The starting design is a helical minibinder of 64 residues, set against a polymerase nucleotidyl transferase domain-containing protein.

Target sequence: MAAPVKNLTKDALSKVVTKIVEHFQPEKIILFGSHAWGEPTTYSDVDILVVMDVEGSLIRKEAEISRIARPKLVPMDIIVRTPEQIHYRLKIGDPFIQRIIREGEVLYERRVKEWVAKAEGDY

Starting binder: MSEIIEKVRKALEIFGDEESEEIFEYIIKNEKKYKDIEKGFDEYELFQFLKDIKYYLKDLKANQ

All structures here are predictions, and every outcome is computed from them rather than measured.

The binder leans mainly on its third helix. There D52 forms salt bridges with target R81 and R89, while lying close to the like-charged target D94. Binder F49, I53, Y55 and Y56 cover a largely hydrophobic patch around target I92, P95 and F96, joined by Y26 and I37 from helix 2 and F41 from the loop. At opposite ends of helix 3, Y44 meets target L58 and D59 meets target W37 and R99. Each candidate modifies the best design so far, called the incumbent.

## Candidate 1: G40→S/D52→K/L60→I

Binder G40 grazes target Y88, L60 grazes target R99, and D52 pairs with target R81 and R89. The predicted effect is strongly negative, and no reliable complex emerges. A lysine facing two arginines probably turns attraction into repulsion, although the other changes may contribute.

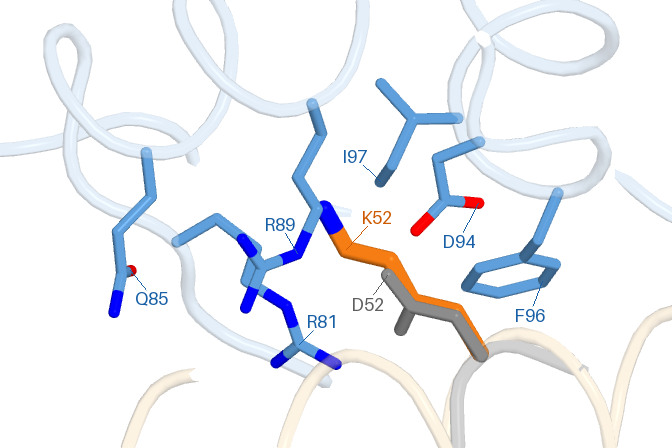
D52→K laid onto the earlier pose near target R81, R89 and D94, with the old side chain gray, the new one orange and target residues blue. Throughout, dashed lines are the polar contacts of just the one model drawn; only those that persist from model to model count as bonds in the text.

## Candidate 2: F49→M/D52→S/I53→F

Flanking D52 on helix 3, F49 rests against target I92 and D94, and I53 against target P95. Computed binding goes down sharply, leaving the binder's placement uncertain. Serine cannot form salt bridges, and reshaping both hydrophobic neighbors may compound that loss.

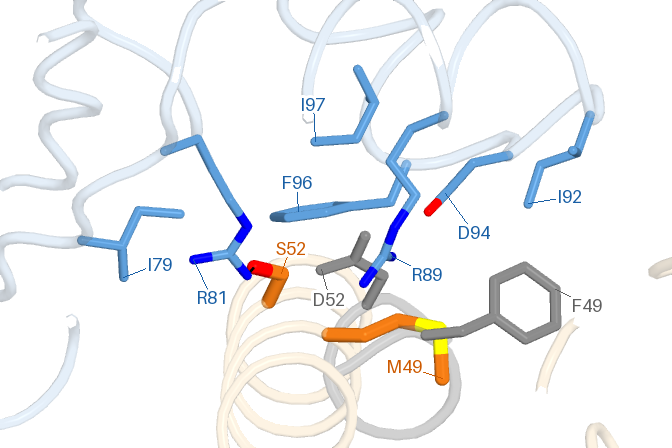
D52→S and F49→M beside target R81, R89, I92 and D94.

## Candidate 3: Y26→S/D59→G/N63→H

Binder Y26 covers target P95. D59 hydrogen-bonds to target W37 and pairs with target R99, both of which binder N63 only brushes. This set is predicted to be very harmful, and the binder finds no dependable position. Serine gives up an aromatic surface, while glycine removes a charge and can loosen a helix; either could explain the drop.

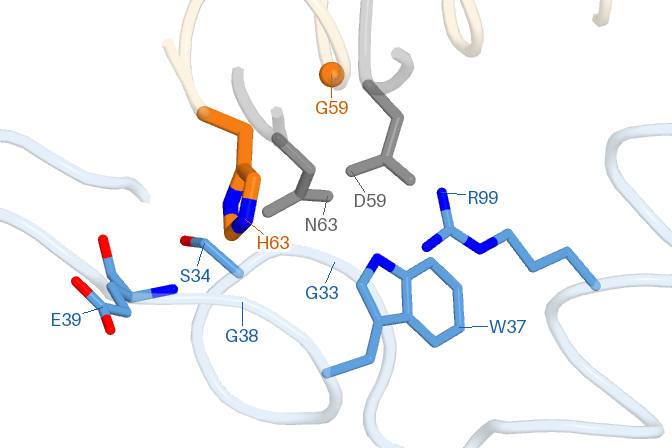
D59→G and N63→H laid onto the earlier pose near target W37, E39 and R99.

## Candidate 4: E45→D/F49→N

Binder E45 has a backbone hydrogen bond with target R89, and F49, a turn away, lies on target I92 and D94. Computed binding falls steeply, with no trustworthy arrangement to inspect. Small, polar asparagine is probably a poor substitute for a ring against isoleucine, and aspartate suits helices less well than glutamate. The starting design remains the incumbent.

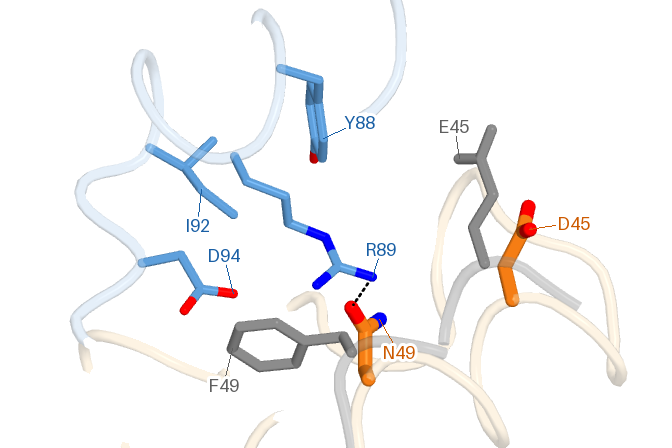
F49→N and E45→D with target Y88, R89, I92 and D94.

## Candidate 5: Y55→R

On helix 3, Y55 sits against target F96. Its replacement is predicted to be helpful, and this candidate becomes the incumbent.

R55 keeps the F96 contact and adds a salt bridge to target D47. Arginine's long side chain can lie along a ring while delivering a positive charge to a carboxylate. That apparently outweighs two losses: binder D59's salt bridge to target R99, and binder D52's packing against target D94. Because the change comes alone, the gain belongs to it.

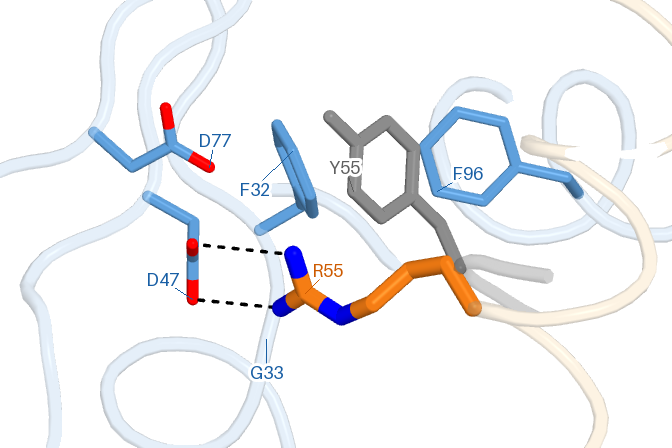
Y55→R among target D47, D77 and F96.

## Candidate 6: D36→E/Y44→F/Q48→E

In the incumbent, Y44 rests on target I59, D36 skims target Y88, and Q48 lightly touches target L58, R81, Q85 and R89. The predicted effect is negative, so the changes are dropped.

E36 gains a backbone hydrogen bond with target Y88, but F44 has no lasting contact, and E48 forms no salt bridge with the nearby target arginines. The tyrosine hydroxyl may help seat this end of helix 3, though its role is not isolated.

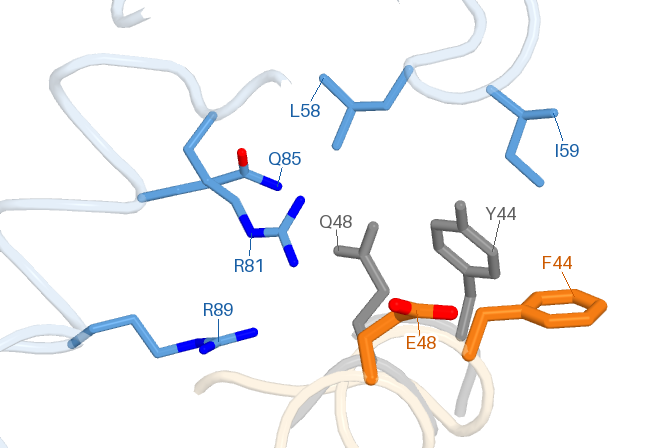
Q48→E and Y44→F near target L58, I59, R81 and R89.

## Candidate 7: I37→A/G40→K/Q48→L

All three residues make only glancing contact at this stage: I37 with target Y88 and I92, G40 with target Y88, and Q48 with target L58, R81, Q85 and R89. Computed binding goes up, and the changes are carried forward.

The smaller A37 settles against target I92, while K40 and L48 stay peripheral. Binder Y44 gains hydrogen bonds to the backbone of target L58 and I59, and F41 loses its contact with target R89. Each new residue favors helices more than its predecessor, so steadier helices and a closer fit are plausible causes.

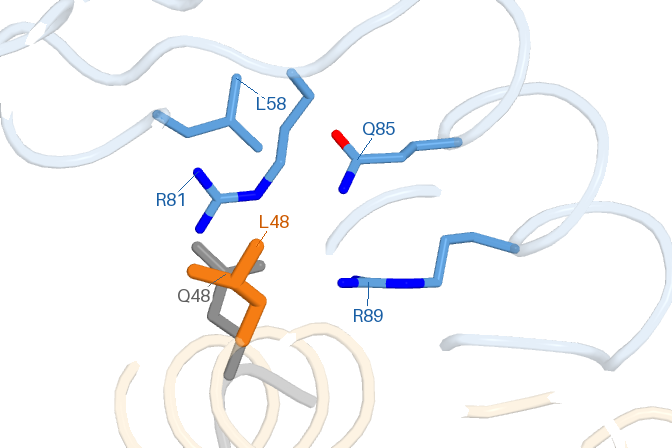
Q48→L with target L58, R81, Q85 and R89.

## Candidate 8: Y34→L/A37→V/D52→I

From helix 2, Y34 and A37 both touch target I92, and Y34 hydrogen-bonds to the backbone of target G93. D52 still holds the two target arginines. The combination is predicted to be severely harmful and yields no credible docking. Leucine lacks the hydroxyl and isoleucine the charge, so two polar anchors probably disappear together.

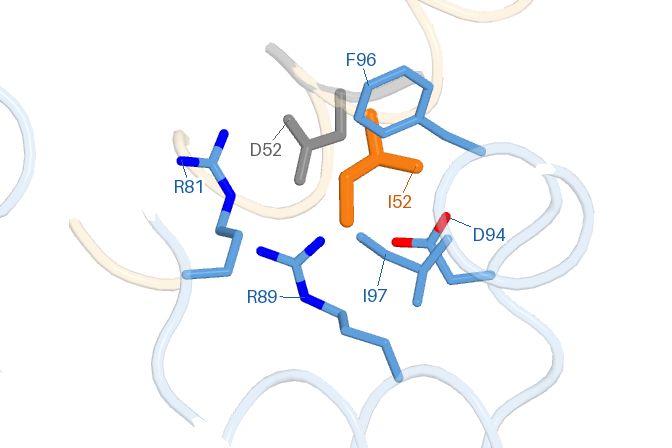
D52→I laid onto the earlier pose near target R81, R89 and F96.

## Candidate 9: D52→K/R55→Y

Binder D52 bridges target R81 and R89, while R55 now pairs with both target D47 and D77 and lies along target F96. A large fall in computed binding follows, and the complex is poorly defined. Tyrosine at 55 was tolerated in the starting design, which makes the charge reversal at 52 the likelier main cause.

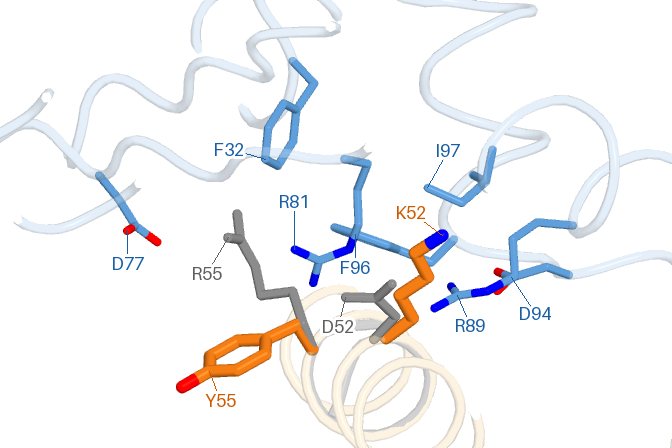
R55→Y and D52→K laid onto the earlier pose near target D77, R81, R89 and F96.

## Candidate 10: Y34→N/D52→Q

Binder Y34 engages target I92 and G93, and D52 touches target F96 alongside its arginine partners. The predicted effect is heavily negative, with no settled binding mode. Glutamine can hydrogen-bond but is neutral, suggesting that polarity alone is insufficient at 52. Losing the ring at 34 may matter too.

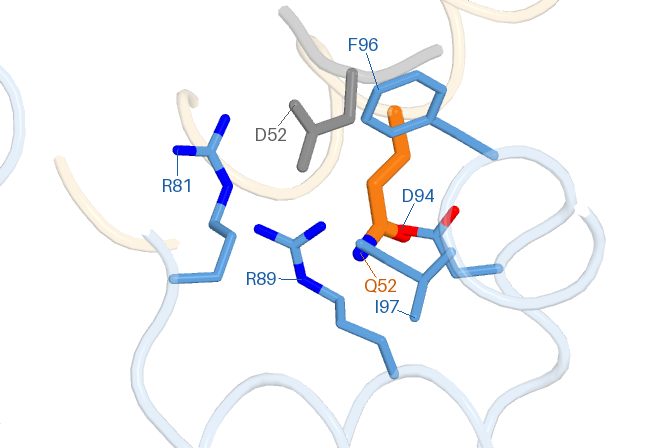
D52→Q laid onto the earlier pose near target R81, R89 and D94.

## Candidate 11: E38→W/F47→N/D52→H

Binder E38 has no regular partner, F47 grazes target I59, and D52 pairs with target R81 and R89. Computed binding goes down, though less than in the earlier candidates that replace D52.

H52 hydrogen-bonds to target D94 and nestles against target F96 and I97, perhaps partly offsetting the missing salt bridges. Binder L48 and Y56 gain contacts with target R89 and R99, respectively, but F41 leaves target Y88 and Y44 loses its hydrogen bonds.

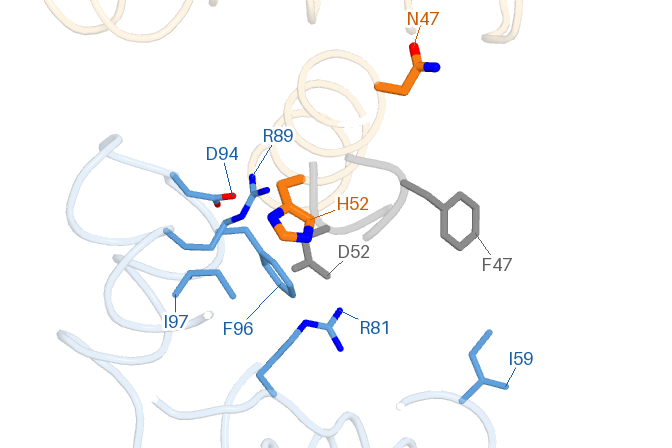
D52→H and F47→N with target I59, R81, R89, D94 and F96.

## Candidate 12: K40→S/D52→K

Binder K40 only skims target Y88, whereas D52 is tied to both target arginines. The pair is predicted to be very harmful, and the binder cannot be placed reliably. Lysine at 52 has now given this result with three different sets of companions, strengthening the case for charge repulsion. Candidate 7 is still the incumbent.

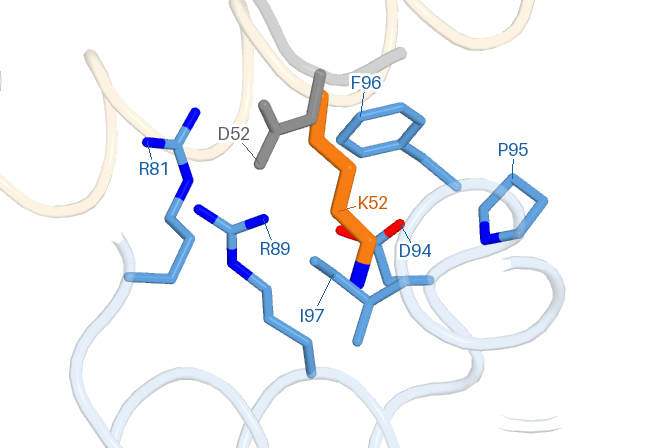
D52→K laid onto the earlier pose beside target R81, R89 and F96.

## Candidate 13: E6→K/K32→E

Neither E6 in helix 1 nor K32 in helix 2 consistently touches the target. Swapping their charges has a positive predicted effect, giving a new incumbent. The new side chains also stay off the interface, so the contacts do not explain the gain.

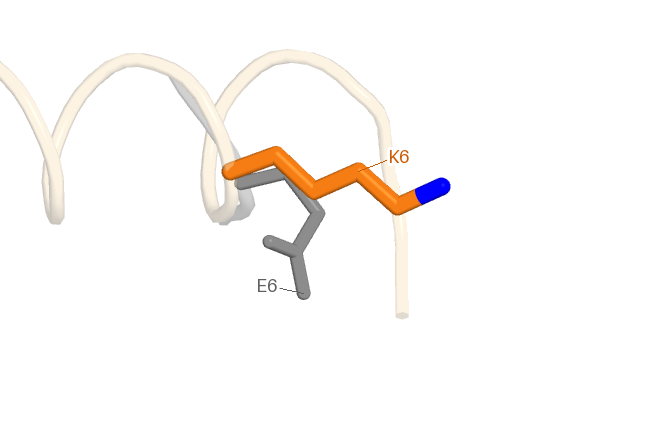
E6→K, with no target residue close enough to draw.

## Candidate 14: Y26→P/D36→Y/Y44→M

Binder Y26 lies on target P95, D36 brushes target Y88, and Y44 hydrogen-bonds to the backbone of target L58 and I59. Computed binding drops far below the incumbent's, and no convincing complex remains. Proline probably disrupts helix 2, and methionine cannot reproduce the hydroxyl's bonds. This agrees with the earlier declines involving either tyrosine, without separating their roles.

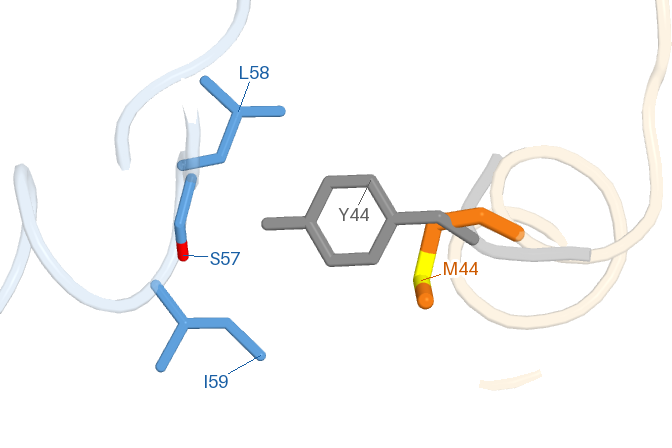
Y44→M next to target S57, L58 and I59.

## Candidate 15: I4→V

In helix 1, I4 makes no persistent target contact. The change is predicted to be harmless but brings no clear gain, so the incumbent stays.

V4 is likewise off the interface. Binder K33 and A37 pick up contacts with target G93 and I92, while K40, F41 and F47 lose theirs with target Y88, I92 and I59, respectively. Such contacts can evidently shift with little net effect.

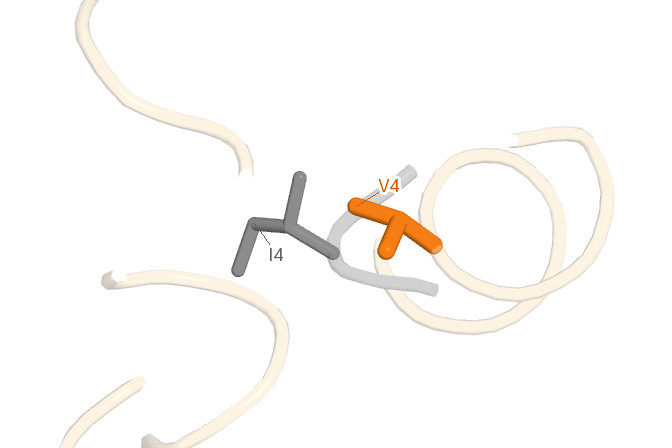
I4→V, with no target residue within drawing range.

## Candidate 16: I5→L/E38→I/K58→L

These binder residues lie one on each helix, and none has a stable target partner. Together the changes are predicted to be helpful, and they are kept.

The replacements make no stable contact either. Elsewhere, binder K33 now touches target G93 and hydrogen-bonds to its backbone, and A37 meets target I92, while K40 and F41 release target Y88 and I92, respectively. An indirect adjustment of the helices is possible, but similar packing shifts accompany I4→V without benefit, so the cause is uncertain.

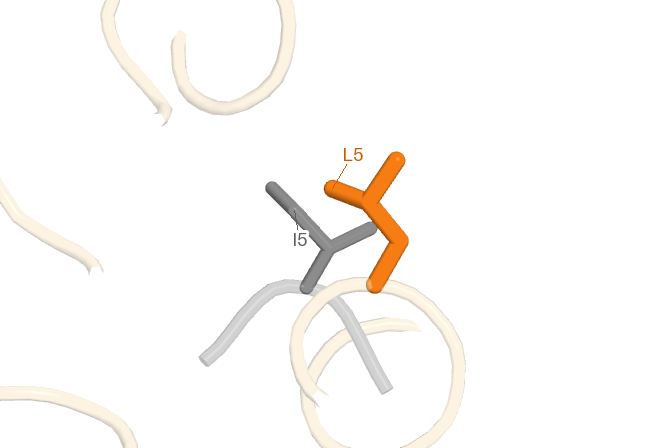
I5→L, with no target residue near enough to show.

## What the predictions favor

Candidate 16 is the best design overall, with a confidently modelled interface and far better computed binding than the start. It carries I5→L/E6→K/K32→E/I37→A/E38→I/G40→K/Q48→L/Y55→R/K58→L.

Final binder: MSEILKKVRKALEIFGDEESEEIFEYIIKNEEKYKDAIKKFDEYELFLFLKDIKRYLLDLKANQ

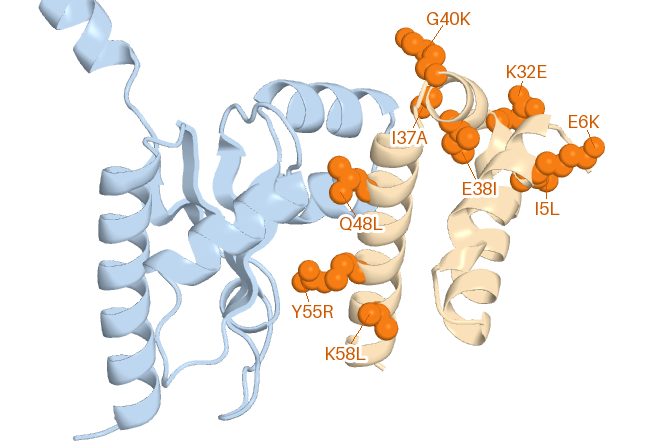
The whole final complex, with the target pale blue, the binder pale orange and side chains that differ from the start as orange spheres.

The predictions favor complementary charges on helix 3: aspartate at binder position 52 facing target R81 and R89, and arginine at 55 reaching target D47 and D77. R55 is the only gain traced to a single change. D52 is never replaced alone, but every candidate lacking it fares worse.

Around these charges, the favored design keeps aromatic and hydrophobic side chains, with Y26, I53 and Y56 over target P95, Y56 also on target F96, F49 against target R89 and D94, and F41 on target Y88. Alanine suffices at 37 beside target I92. Tyrosines at 34 and 44 hydrogen-bond to the target backbone, and binder E45 engages target Q85 and R89.

The predictions argue most consistently against a positive or neutral residue at 52. Less directly, they discourage removing the rings at 26, 34 and 49, losing the hydroxyl at 44, or placing proline in helix 2. Positions away from the interface remain worth varying, since they can improve computed binding without holding the target themselves.